# Reading Substitutions at a Nanobody Interface: DUF2750 Domain-Containing Protein

The target is the DUF2750 domain-containing protein from *Marinagarivorans algicola*, and the binder is a nanobody.

Target sequence: MTYTLNDVKELSGEDRYDYFLTVAAEQRELWILINDKQEFLKLYSDELELETLLVWPSADLATQYAQSASEALSAKSIALPQFFMKWVEGLEADHLQVNVFPNDTDDAWIMTAKELKSELQDVINSAF

Starting nanobody sequence, numbered sequentially along the chain: EVQLVESGGGTVQPGGSLRLSCEVSGTGIRVFYVGWDRQAPGKQRELVATIFSSDVTVYADSVKGRFAISRDKDKNTVYLEMNNLKPEDTAVYYCDVLWKDLSGDRRRRSWGQGTQVTVSS

In silico complex, binder last:
Amino acid sequence: MTYTLNDVKELSGEDRYDYFLTVAAEQRELWILINDKQEFLKLYSDELELETLLVWPSADLATQYAQSASEALSAKSIALPQFFMKWVEGLEADHLQVNVFPNDTDDAWIMTAKELKSELQDVINSAF
Amino acid sequence: EVQLVESGGGTVQPGGSLRLSCEVSGTGIRVFYVGWDRQAPGKQRELVATIFSSDVTVYADSVKGRFAISRDKDKNTVYLEMNNLKPEDTAVYYCDVLWKDLSGDRRRRSWGQGTQVTVSS
Repeated sequence: MTYTLNDVKELSGEDRYDYFLTVAAEQRELWILINDKQEFLKLYSDELELETLLVWPSADLATQYAQSASEALSAKSIALPQFFMKWVEGLEADHLQVNVFPNDTDDAWIMTAKELKSELQDVINSAF
Repeated sequence: EVQLVESGGGTVQPGGSLRLSCEVSGTGIRVFYVGWDRQAPGKQRELVATIFSSDVTVYADSVKGRFAISRDKDKNTVYLEMNNLKPEDTAVYYCDVLWKDLSGDRRRRSWGQGTQVTVSS
């Protein structure tokens, strides 16, 4: 299969994850969707029996996901230092995991916030 | 660790062709993707083409239909065939690899030293 950058949401879950890691580490930020009450979008995982925070590598990709929602959602960036220092602890305390670059397929990539922090830090530290 | 050997750059006239190569080697590693980014003077680095371990390929819109990325698994080498080159393709091209040690659990990203491609009359 061949894609362009406008179609990266169509990649498999693992390939979307690999794309997310490199983009978020390079830009030093990740993106979530929030409503007008500043509540972030979550999705329940039946397999894990817990809620997940949805994250994206860019505002455009988050916004593309939001287009089918009945609720008005806007993309909000989280700088990686803030994610590492505040969000990871909060998500762990609330028993939330992270759903990375979701699309409307069954191949979701879900991981703990601590694992995502470690992966992002390793990509940042291994780059030139 | 991973070692990257880039080759194939040079100077060509508009409409010409070049093939870049990136040999990716290392003991006890898994490679998730190999590709090229490029950076022209005064511009941000941009993704050009990527081939994932699944053989799925991704291209920048600006090179779609002109560039083709492929892999020779026997040689551990990824190729970028660049056809119908334009002056705006002039840049340093960096081999870009996402990989990990099999004994570890964390992904790492490495870039090559870069290969100059110049398209001018």

All structures and rankings below are computed; nothing here has been measured.

## 1. Tyr33→Leu

Tyr33 sits in CDR1 of the nanobody, where its ring packs against Thr22 of the target. The substitution exchanges that large aromatic side chain for a smaller aliphatic one.

The variant ranks higher than the starting design, so Leu33 is carried forward in the new reference. Leu33 now packs against target Asp18. Nearby, the binder's Phe52 gains contact with target Tyr19, while Arg109 moves from Thr22 to Val123. A less favorable detail appears too: the binder's Asp37 comes close to target Glu26, which has the same charge. A plausible reading is that the smaller side chain lets its neighbors settle better.

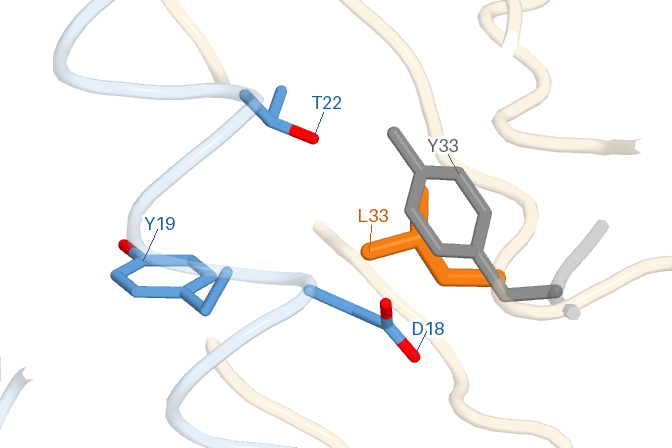
Close-up of Tyr33→Leu, with the old side chain in gray, the new one in orange, and target residues Asp18, Tyr19 and Thr22 in blue. The close-ups each come from a single predicted structure, whose polar contacts are dashed; a bond that most other predictions lack is treated as absent in the text.

## 2. Arg108→Lys

Arg108, in CDR3, packs against target Ser126. Lysine keeps the positive charge but changes the shape of the group that carries it.

This variant ranks level with the reference, which stays unchanged. Lys108 packs against Ser126 just as arginine does, and the neighboring Arg106 picks up contact with target Glu119. The conserved charge and the conserved contact probably explain why so little changes.

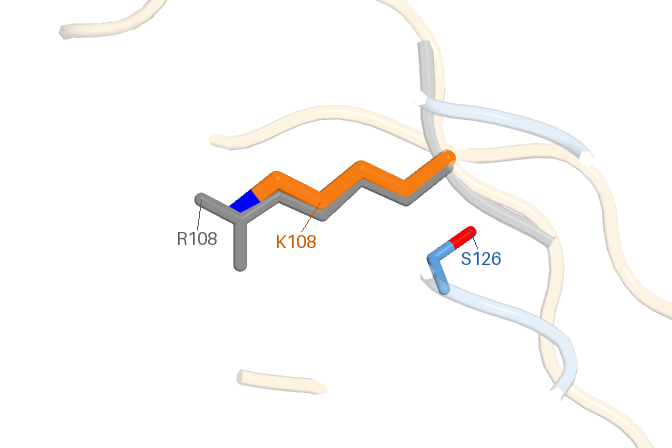
Close-up of Arg108→Lys beside target residue Ser126.

## 3. Leu33→Phe

The substitution returns to position 33, where the reference's Leu33 packs against target Asp18. Phenylalanine restores an aromatic ring without tyrosine's hydroxyl.

The variant ranks lower, and Leu33 is kept. Phe33 packs against Thr22, as the original tyrosine did, and Phe52 loses its contact with Tyr19. Arg109 gains packing against Thr22 and a side-chain hydrogen bond to that residue's backbone, and Asp37 is no longer close to Glu26. These gains do not lift the ranking. The ring may simply be too bulky for this spot.

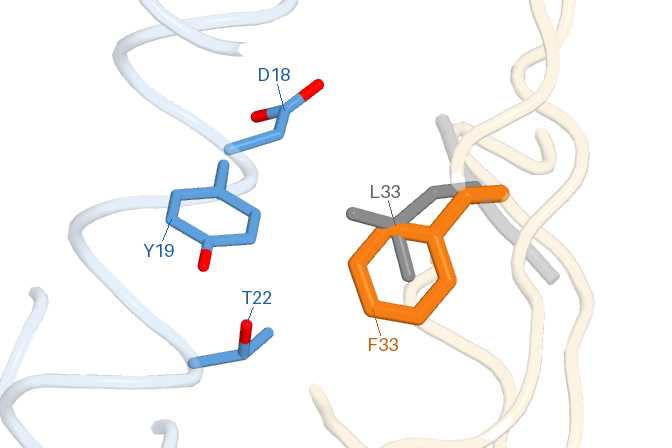
Close-up of Leu33→Phe with target residues Asp18, Tyr19 and Thr22.

## 4. Leu33→Asn

Here the same leucine, packed against target Asp18, gives way to asparagine, which is similar in size but polar.

Asparagine ranks lower than the reference, so Leu33 stays. Asn33 makes only slight contact with target Asp18, Tyr19 and Thr22, although the binder's Leu47 gains packing against Tyr19. With size nearly matched, the likely cost is the loss of a nonpolar side chain.

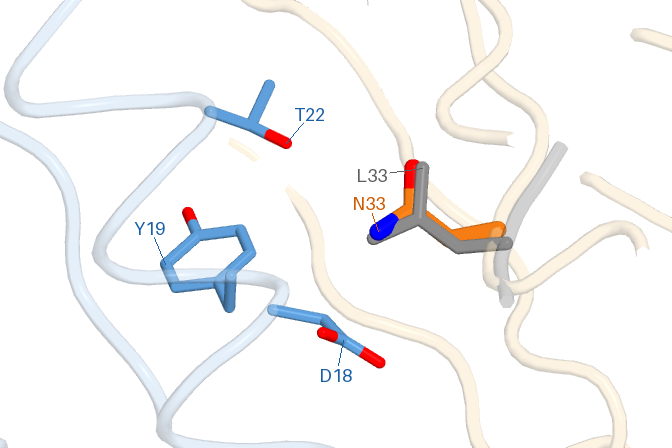
Close-up of Leu33→Asn with target residues Asp18, Tyr19 and Thr22.

## 5. Phe52→Leu / Thr57→Tyr / Tyr59→His

Three CDR2 positions change together. Phe52 packs against target Leu11, Asp15 and Tyr19. Thr57 has no lasting contact with the target, and Tyr59 only grazes Thr2.

The combination ranks far lower and is not adopted. Leu52 keeps only the Asp15 contact. Tyr57 packs against Thr2 and pairs through its backbone with Met1 and Tyr3, while His59 also packs against Thr2 and pairs through its backbone with Tyr3 and Leu5. New contacts around the target's N-terminus therefore do not rescue the design. Losing the aromatic ring at 52 may matter, but the three changes cannot be separated.

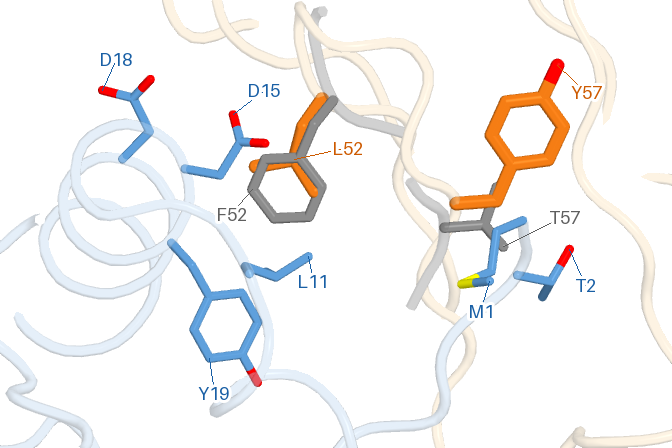
Close-up of Phe52→Leu and Thr57→Tyr with target residues Met1, Thr2, Leu11, Asp15, Asp18 and Tyr19.

## 6. Arg107→Ser

Arg107 in CDR3 forms salt bridges with target Glu14 and Asp18, and packs against Tyr17, Asp18 and Leu21. Serine is short and uncharged.

The result is a variant that ranks far lower, and Arg107 is retained. Ser107 makes a hydrogen bond to target Glu119, but the salt bridges and the packing are gone. Losing a long, positively charged side chain among acidic residues is the likely reason.

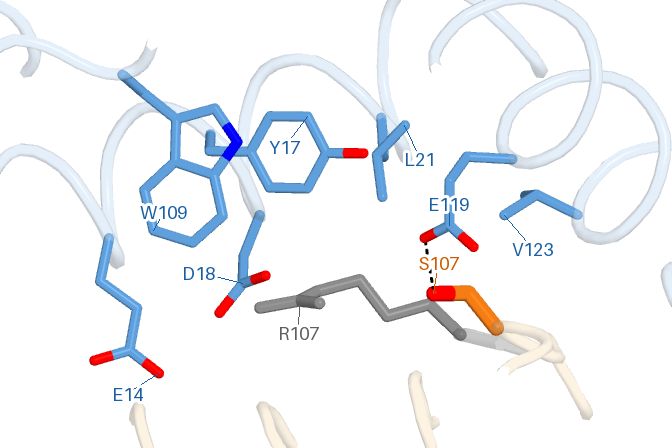
Close-up of Arg107→Ser with target residues Glu14, Tyr17, Asp18, Leu21, Trp109, Glu119 and Val123.

## 7. Phe32→Val / Asp105→Gln / Arg108→Asp

Phe32 in CDR1 packs against target Asp18. In CDR3, Asp105 lies at the margin of Glu119, and Arg108 packs against Ser126.

Taken together, these substitutions rank lower, and none is kept. Val32 still packs against Asp18, Gln105 still makes only slight contact with Glu119, and Asp108 forms a hydrogen bond to Ser126. Elsewhere, the binder's Arg30 loses its salt bridge with Glu14, and Arg106 no longer packs against Asp122. Reversing the charge at 108 near an acidic surface is one possible cause, though the combination leaves this untested.

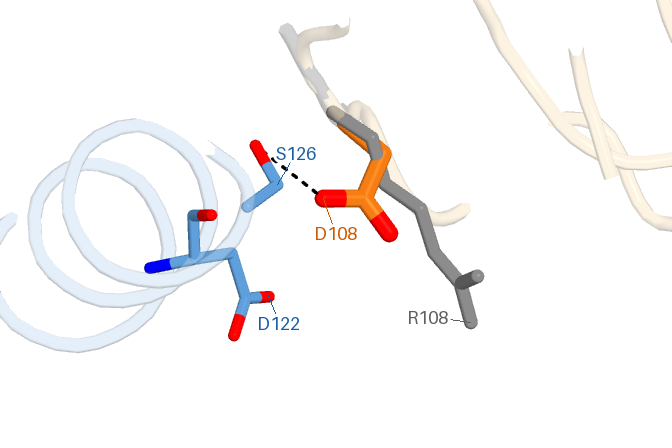
Close-up of Arg108→Asp with target residues Asp122 and Ser126.

## 8. Leu33→Val

Leu33 packs against target Asp18. Valine is also aliphatic, but shorter and branched closer to the backbone.

Despite the modest change, the variant ranks lower, and leucine stays. Val33 keeps the Asp18 contact, and there are even gains: Lys64 of the binder forms a salt bridge with target Asp7, and Arg109 packs against Glu26. The contacts do not account for the result; valine's smaller size may leave the site less well filled.

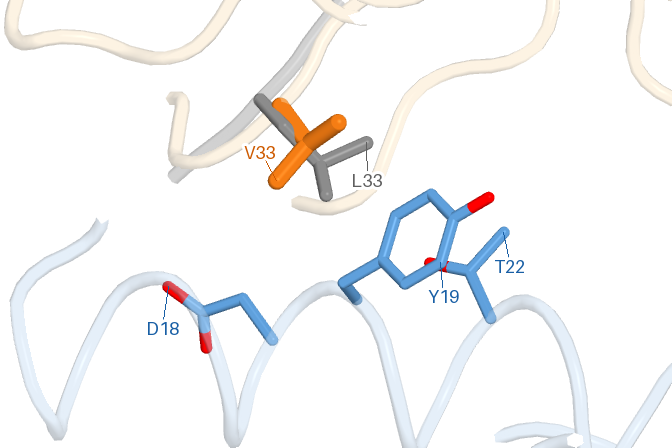
Close-up of Leu33→Val with target residues Asp18, Tyr19 and Thr22.

## 9. Arg109→Gln

Arg109, near the end of CDR3, forms a salt bridge with target Glu26 and packs against Val123. Its backbone also hydrogen-bonds to Ser126 and pairs with the backbone of Ala127.

Glutamine ranks lower here, so the reference keeps Arg109. Gln109 preserves the Val123 packing and both backbone interactions, and only the salt bridge disappears. This is an unusually clean comparison, and it suggests that the positive charge facing Glu26 is what counts.

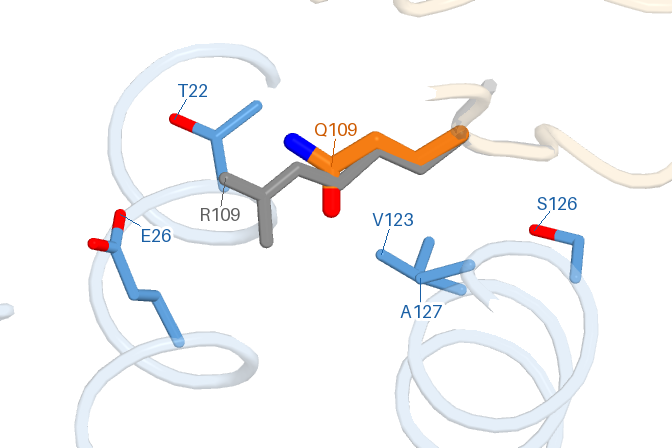
Close-up of Arg109→Gln with target residues Thr22, Glu26, Val123, Ser126 and Ala127.

## 10. Gly104→Ala / Asp105→Thr / Arg106→Gly

These three neighbors lie in CDR3. Gly104 has no lasting contact with the target, Asp105 makes slight contact with Glu119, and Arg106 both packs against Asp122 and forms a salt bridge with it.

The variant ranks level with the reference, which is left as it is. Ala104 remains without contact, Thr105 still sits lightly beside Glu119, and Gly106 has only slight contact with Glu119 and Asp122. The close approach of Asp37 to Glu26 also disappears. Removing the negative charge of Asp105 near Glu119 might offset the lost salt bridge, but the grouping hides the individual effects.

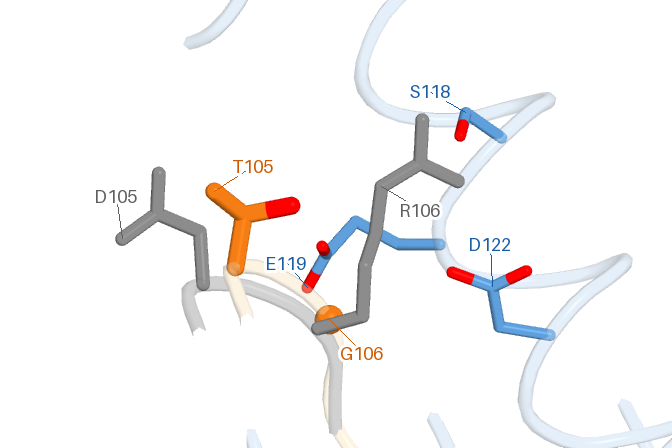
Close-up of Arg106→Gly and Asp105→Thr with target residues Ser118, Glu119 and Asp122.

## 11. Val56→Ser

Val56 in CDR2 packs against target Glu10 and Leu11. Serine is smaller and polar.

This variant ranks higher, and Ser56 joins Leu33 in the new reference. Ser56 itself makes only slight contact with Leu11 and Asp15. The gains lie elsewhere: the binder's Asp37 packs against target Tyr3 and hydrogen-bonds to it, no longer crowding Glu26, and Glu46 packs against Thr2. It seems that a nonpolar side chain is not needed at 56, although the contacts do not show how the substitution leads to the distant changes.

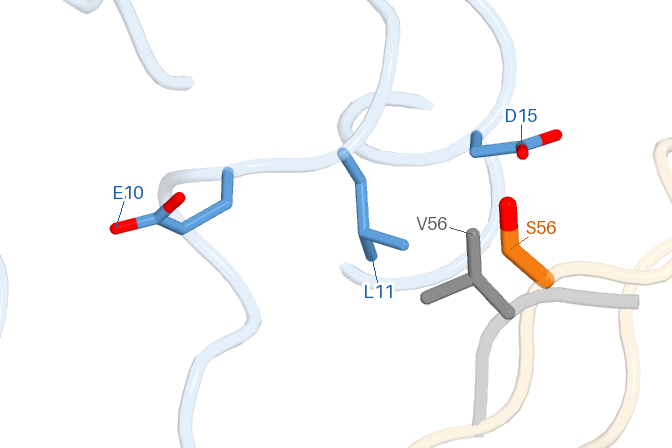
Close-up of Val56→Ser with target residues Glu10, Leu11 and Asp15.

## 12. Arg109→Gln

The same substitution is now made in the updated reference. There, Arg109 has a hydrogen bond to target Tyr3 as well as its salt bridge with Glu26, its packing against Val123, and its backbone interactions with Ser126 and Ala127.

Once more the glutamine variant ranks lower, and arginine remains. Gln109 keeps the Val123 packing and the backbone interactions but loses both the salt bridge and the Tyr3 hydrogen bond. Asp37 also releases Tyr3, and Glu46 releases Thr2, while Ser56 and Thr57 gain contacts with the target's first three residues. The missing charge opposite Glu26 is again the simplest explanation.

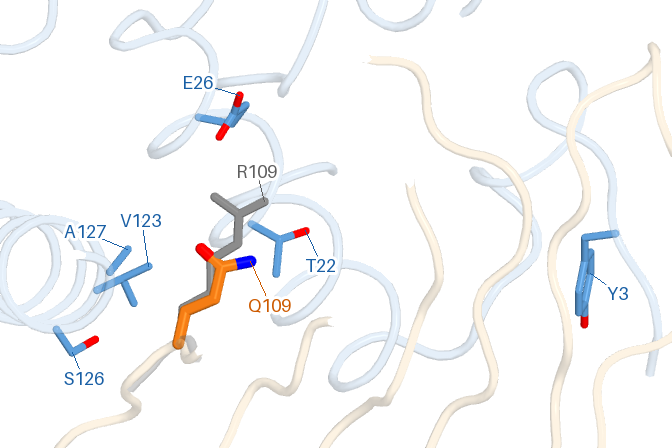
Close-up of Arg109→Gln with target residues Tyr3, Thr22, Glu26, Val123, Ser126 and Ala127.

## 13. Ser56→Gly

Ser56 makes slight contact with target Leu11 and Asp15. Glycine removes its side chain altogether.

The two designs rank level, and Ser56 is kept. Gly56 stays close to Leu11 only, and the modelled binder shifts on the target. Arg45 and Leu47 now pack against Glu26, whereas Leu33 loses Thr22 and Asp37 exchanges its Tyr3 contacts for a position close to Glu26. The serine side chain probably contributes little directly.

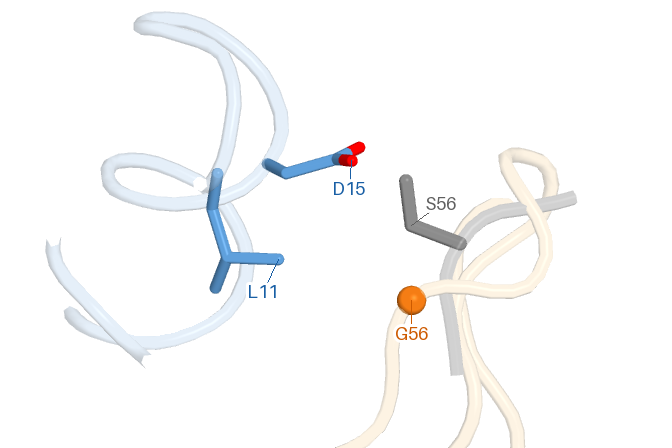
Close-up of Ser56→Gly with target residues Leu11 and Asp15.

## 14. Phe32→Ile / Leu33→Ile / Thr50→Lys

In CDR1, Phe32 packs against target Asp18, and Leu33 against Asp18 and Thr22. Thr50, in CDR2, makes slight contact with Leu5.

The trio ranks lower, leaving the reference unchanged. Ile32 and Ile33 both pack against Asp18, but the Thr22 contact is lost. Lys50 packs against Tyr19. The Arg30–Glu14 salt bridge and Asp37's contacts with Tyr3 also vanish. The lost salt bridge may contribute, but no single substitution can be blamed.

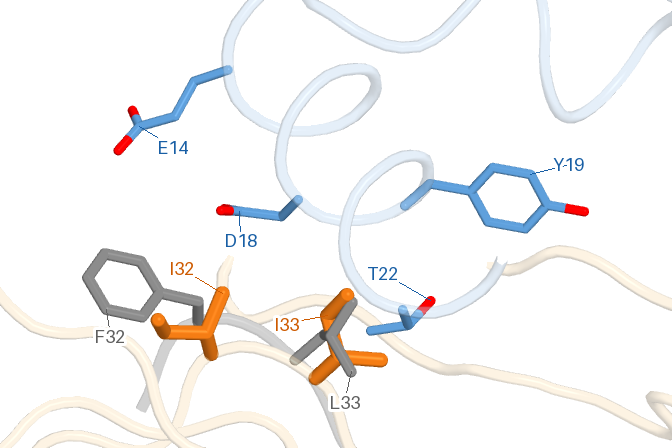
Close-up of Leu33→Ile and Phe32→Ile with target residues Glu14, Asp18, Tyr19 and Thr22.

## 15. Leu98→Tyr

Leu98 in CDR3 packs against target Asp18, Thr22 and Val123. Tyrosine brings a much larger, aromatic side chain with a hydroxyl.

The variant ranks far lower, so Leu98 is retained. Tyr98 still packs against Thr22 and Val123 but not Asp18. Farther away, Asp37 loses its contacts with Tyr3, and Glu46 loses Thr2. The extra bulk likely disturbs the surrounding fit.

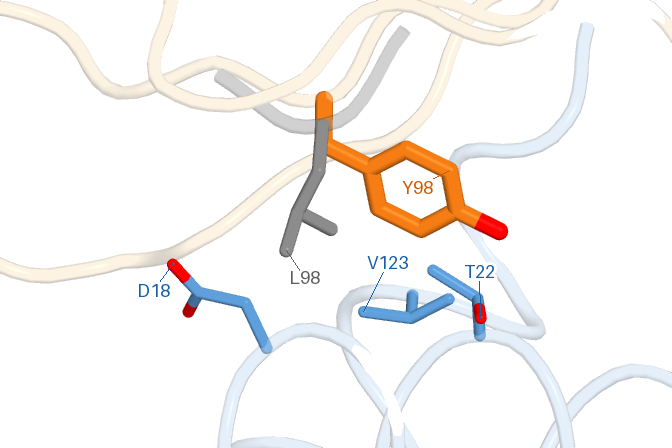
Close-up of Leu98→Tyr with target residues Asp18, Thr22 and Val123.

## 16. Phe52→Tyr / Tyr59→Ile / Arg109→Thr

Phe52 packs against target Leu11, Asp15 and Tyr19. Tyr59 pairs through its backbone with Asn6. Arg109 holds Glu26 by a salt bridge and Tyr3 by a hydrogen bond, alongside its packing and backbone interactions.

Together the changes rank far lower, and all three are dropped. Tyr52 loses Tyr19, and Ile59 pairs with Tyr3 and Leu5 instead. Thr109 packs against Val123 and Ala127 and keeps the backbone hydrogen bond to Ser126, but has no salt bridge. Loss of the charge at 109 is a likely contributor, though its share cannot be isolated.

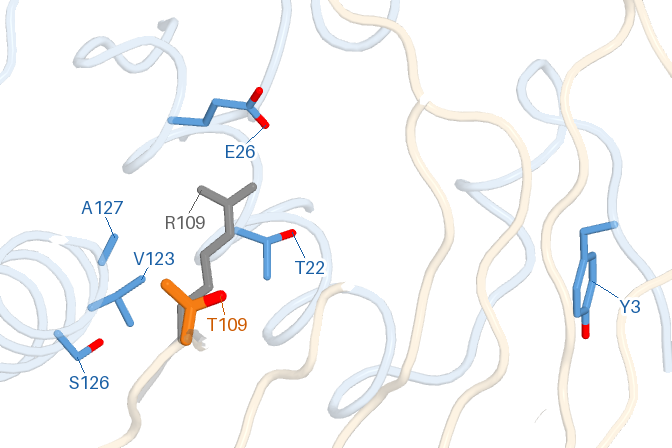
Close-up of Arg109→Thr with target residues Tyr3, Thr22, Glu26, Val123, Ser126 and Ala127.

## 17. Ser110→Asp

Ser110, at the end of CDR3, has no lasting contact with the target. Aspartate introduces a negative charge there.

The variant ranks lower, and serine stays. Asp110 makes only slight contact with target Ser126, while Asp37 loses Tyr3 and Glu46 loses Thr2. An added negative charge may be unwelcome near a target surface rich in acidic residues.

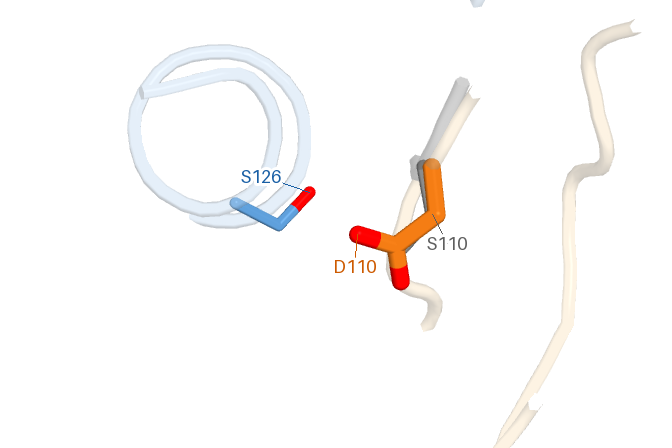
Close-up of Ser110→Asp beside target residue Ser126.

## 18. Asp55→Gly / Arg106→Leu / Arg108→Lys

Asp55 in CDR2 has no lasting contact with the target. In CDR3, Arg106 packs against Ser118, Glu119 and Asp122, and Arg108 packs against Ser126.

The combination ranks higher, and all three substitutions enter the reference. Gly55 remains without contact, and Leu106 packs against the same three residues as arginine did. Lys108 keeps Ser126 and adds a salt bridge with Asp122. Arg107 gains packing against Glu119 and a backbone hydrogen bond to it, while the binder's Asp96 loses a hydrogen bond to Tyr3. The new salt bridge is a plausible help, but the credit has to be shared among the three.

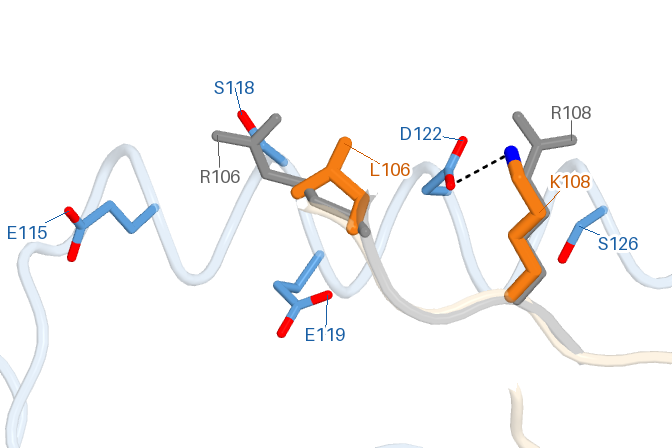
Close-up of Arg106→Leu and Arg108→Lys with target residues Glu115, Ser118, Glu119, Asp122 and Ser126.

## The Best Design

The best design is this last reference, carrying Tyr33→Leu, Val56→Ser, Asp55→Gly, Arg106→Leu and Arg108→Lys. It ranks far higher than the starting nanobody.

Final nanobody sequence: EVQLVESGGGTVQPGGSLRLSCEVSGTGIRVFLVGWDRQAPGKQRELVATIFSSGSTVYADSVKGRFAISRDKDKNTVYLEMNNLKPEDTAVYYCDVLWKDLSGDLRKRSWGQGTQVTVSS

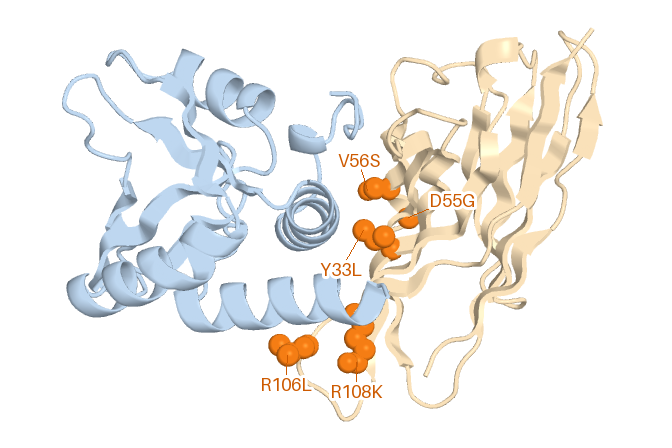
The whole final complex, with the target in pale blue, the binder in pale orange, and the side chains that differ from the start shown as orange spheres.

## What This Target Wants from a Binder

The predictions favor positive charge in CDR3, facing the target's acidic residues. Arg107 matters most clearly: it reaches Glu14, Asp18 and Glu119, and serine in its place ranks far lower. Arg109 should also stay, since glutamine twice ranks lower after losing the salt bridge with Glu26. At 108, lysine alone matches arginine; aspartate appears only in a lower-ranking combination. Position 106 is more tolerant, accepting leucine or glycine within groups of changes that hold or improve the ranking.

Close to Asp18 and Thr22, the predictions favor leucine at both 33 and 98. At 33, tyrosine, phenylalanine, asparagine and valine all do worse, and isoleucine appears only in a lower-ranking group. At 98, tyrosine is strongly disfavored. Phe52 is worth keeping for its packing against Leu11, Asp15 and Tyr19, but with some doubt, because its replacements were only tried alongside others. Position 56 needs little: serine ranks above valine, and glycine matches serine.

What to avoid is extra bulk at 33 or 98, loss of the arginines at 107 and 109, and new negative charge near the acidic surface, as Ser110→Asp illustrates. Contacts gained elsewhere are a poor substitute: several variants gain some and still rank lower.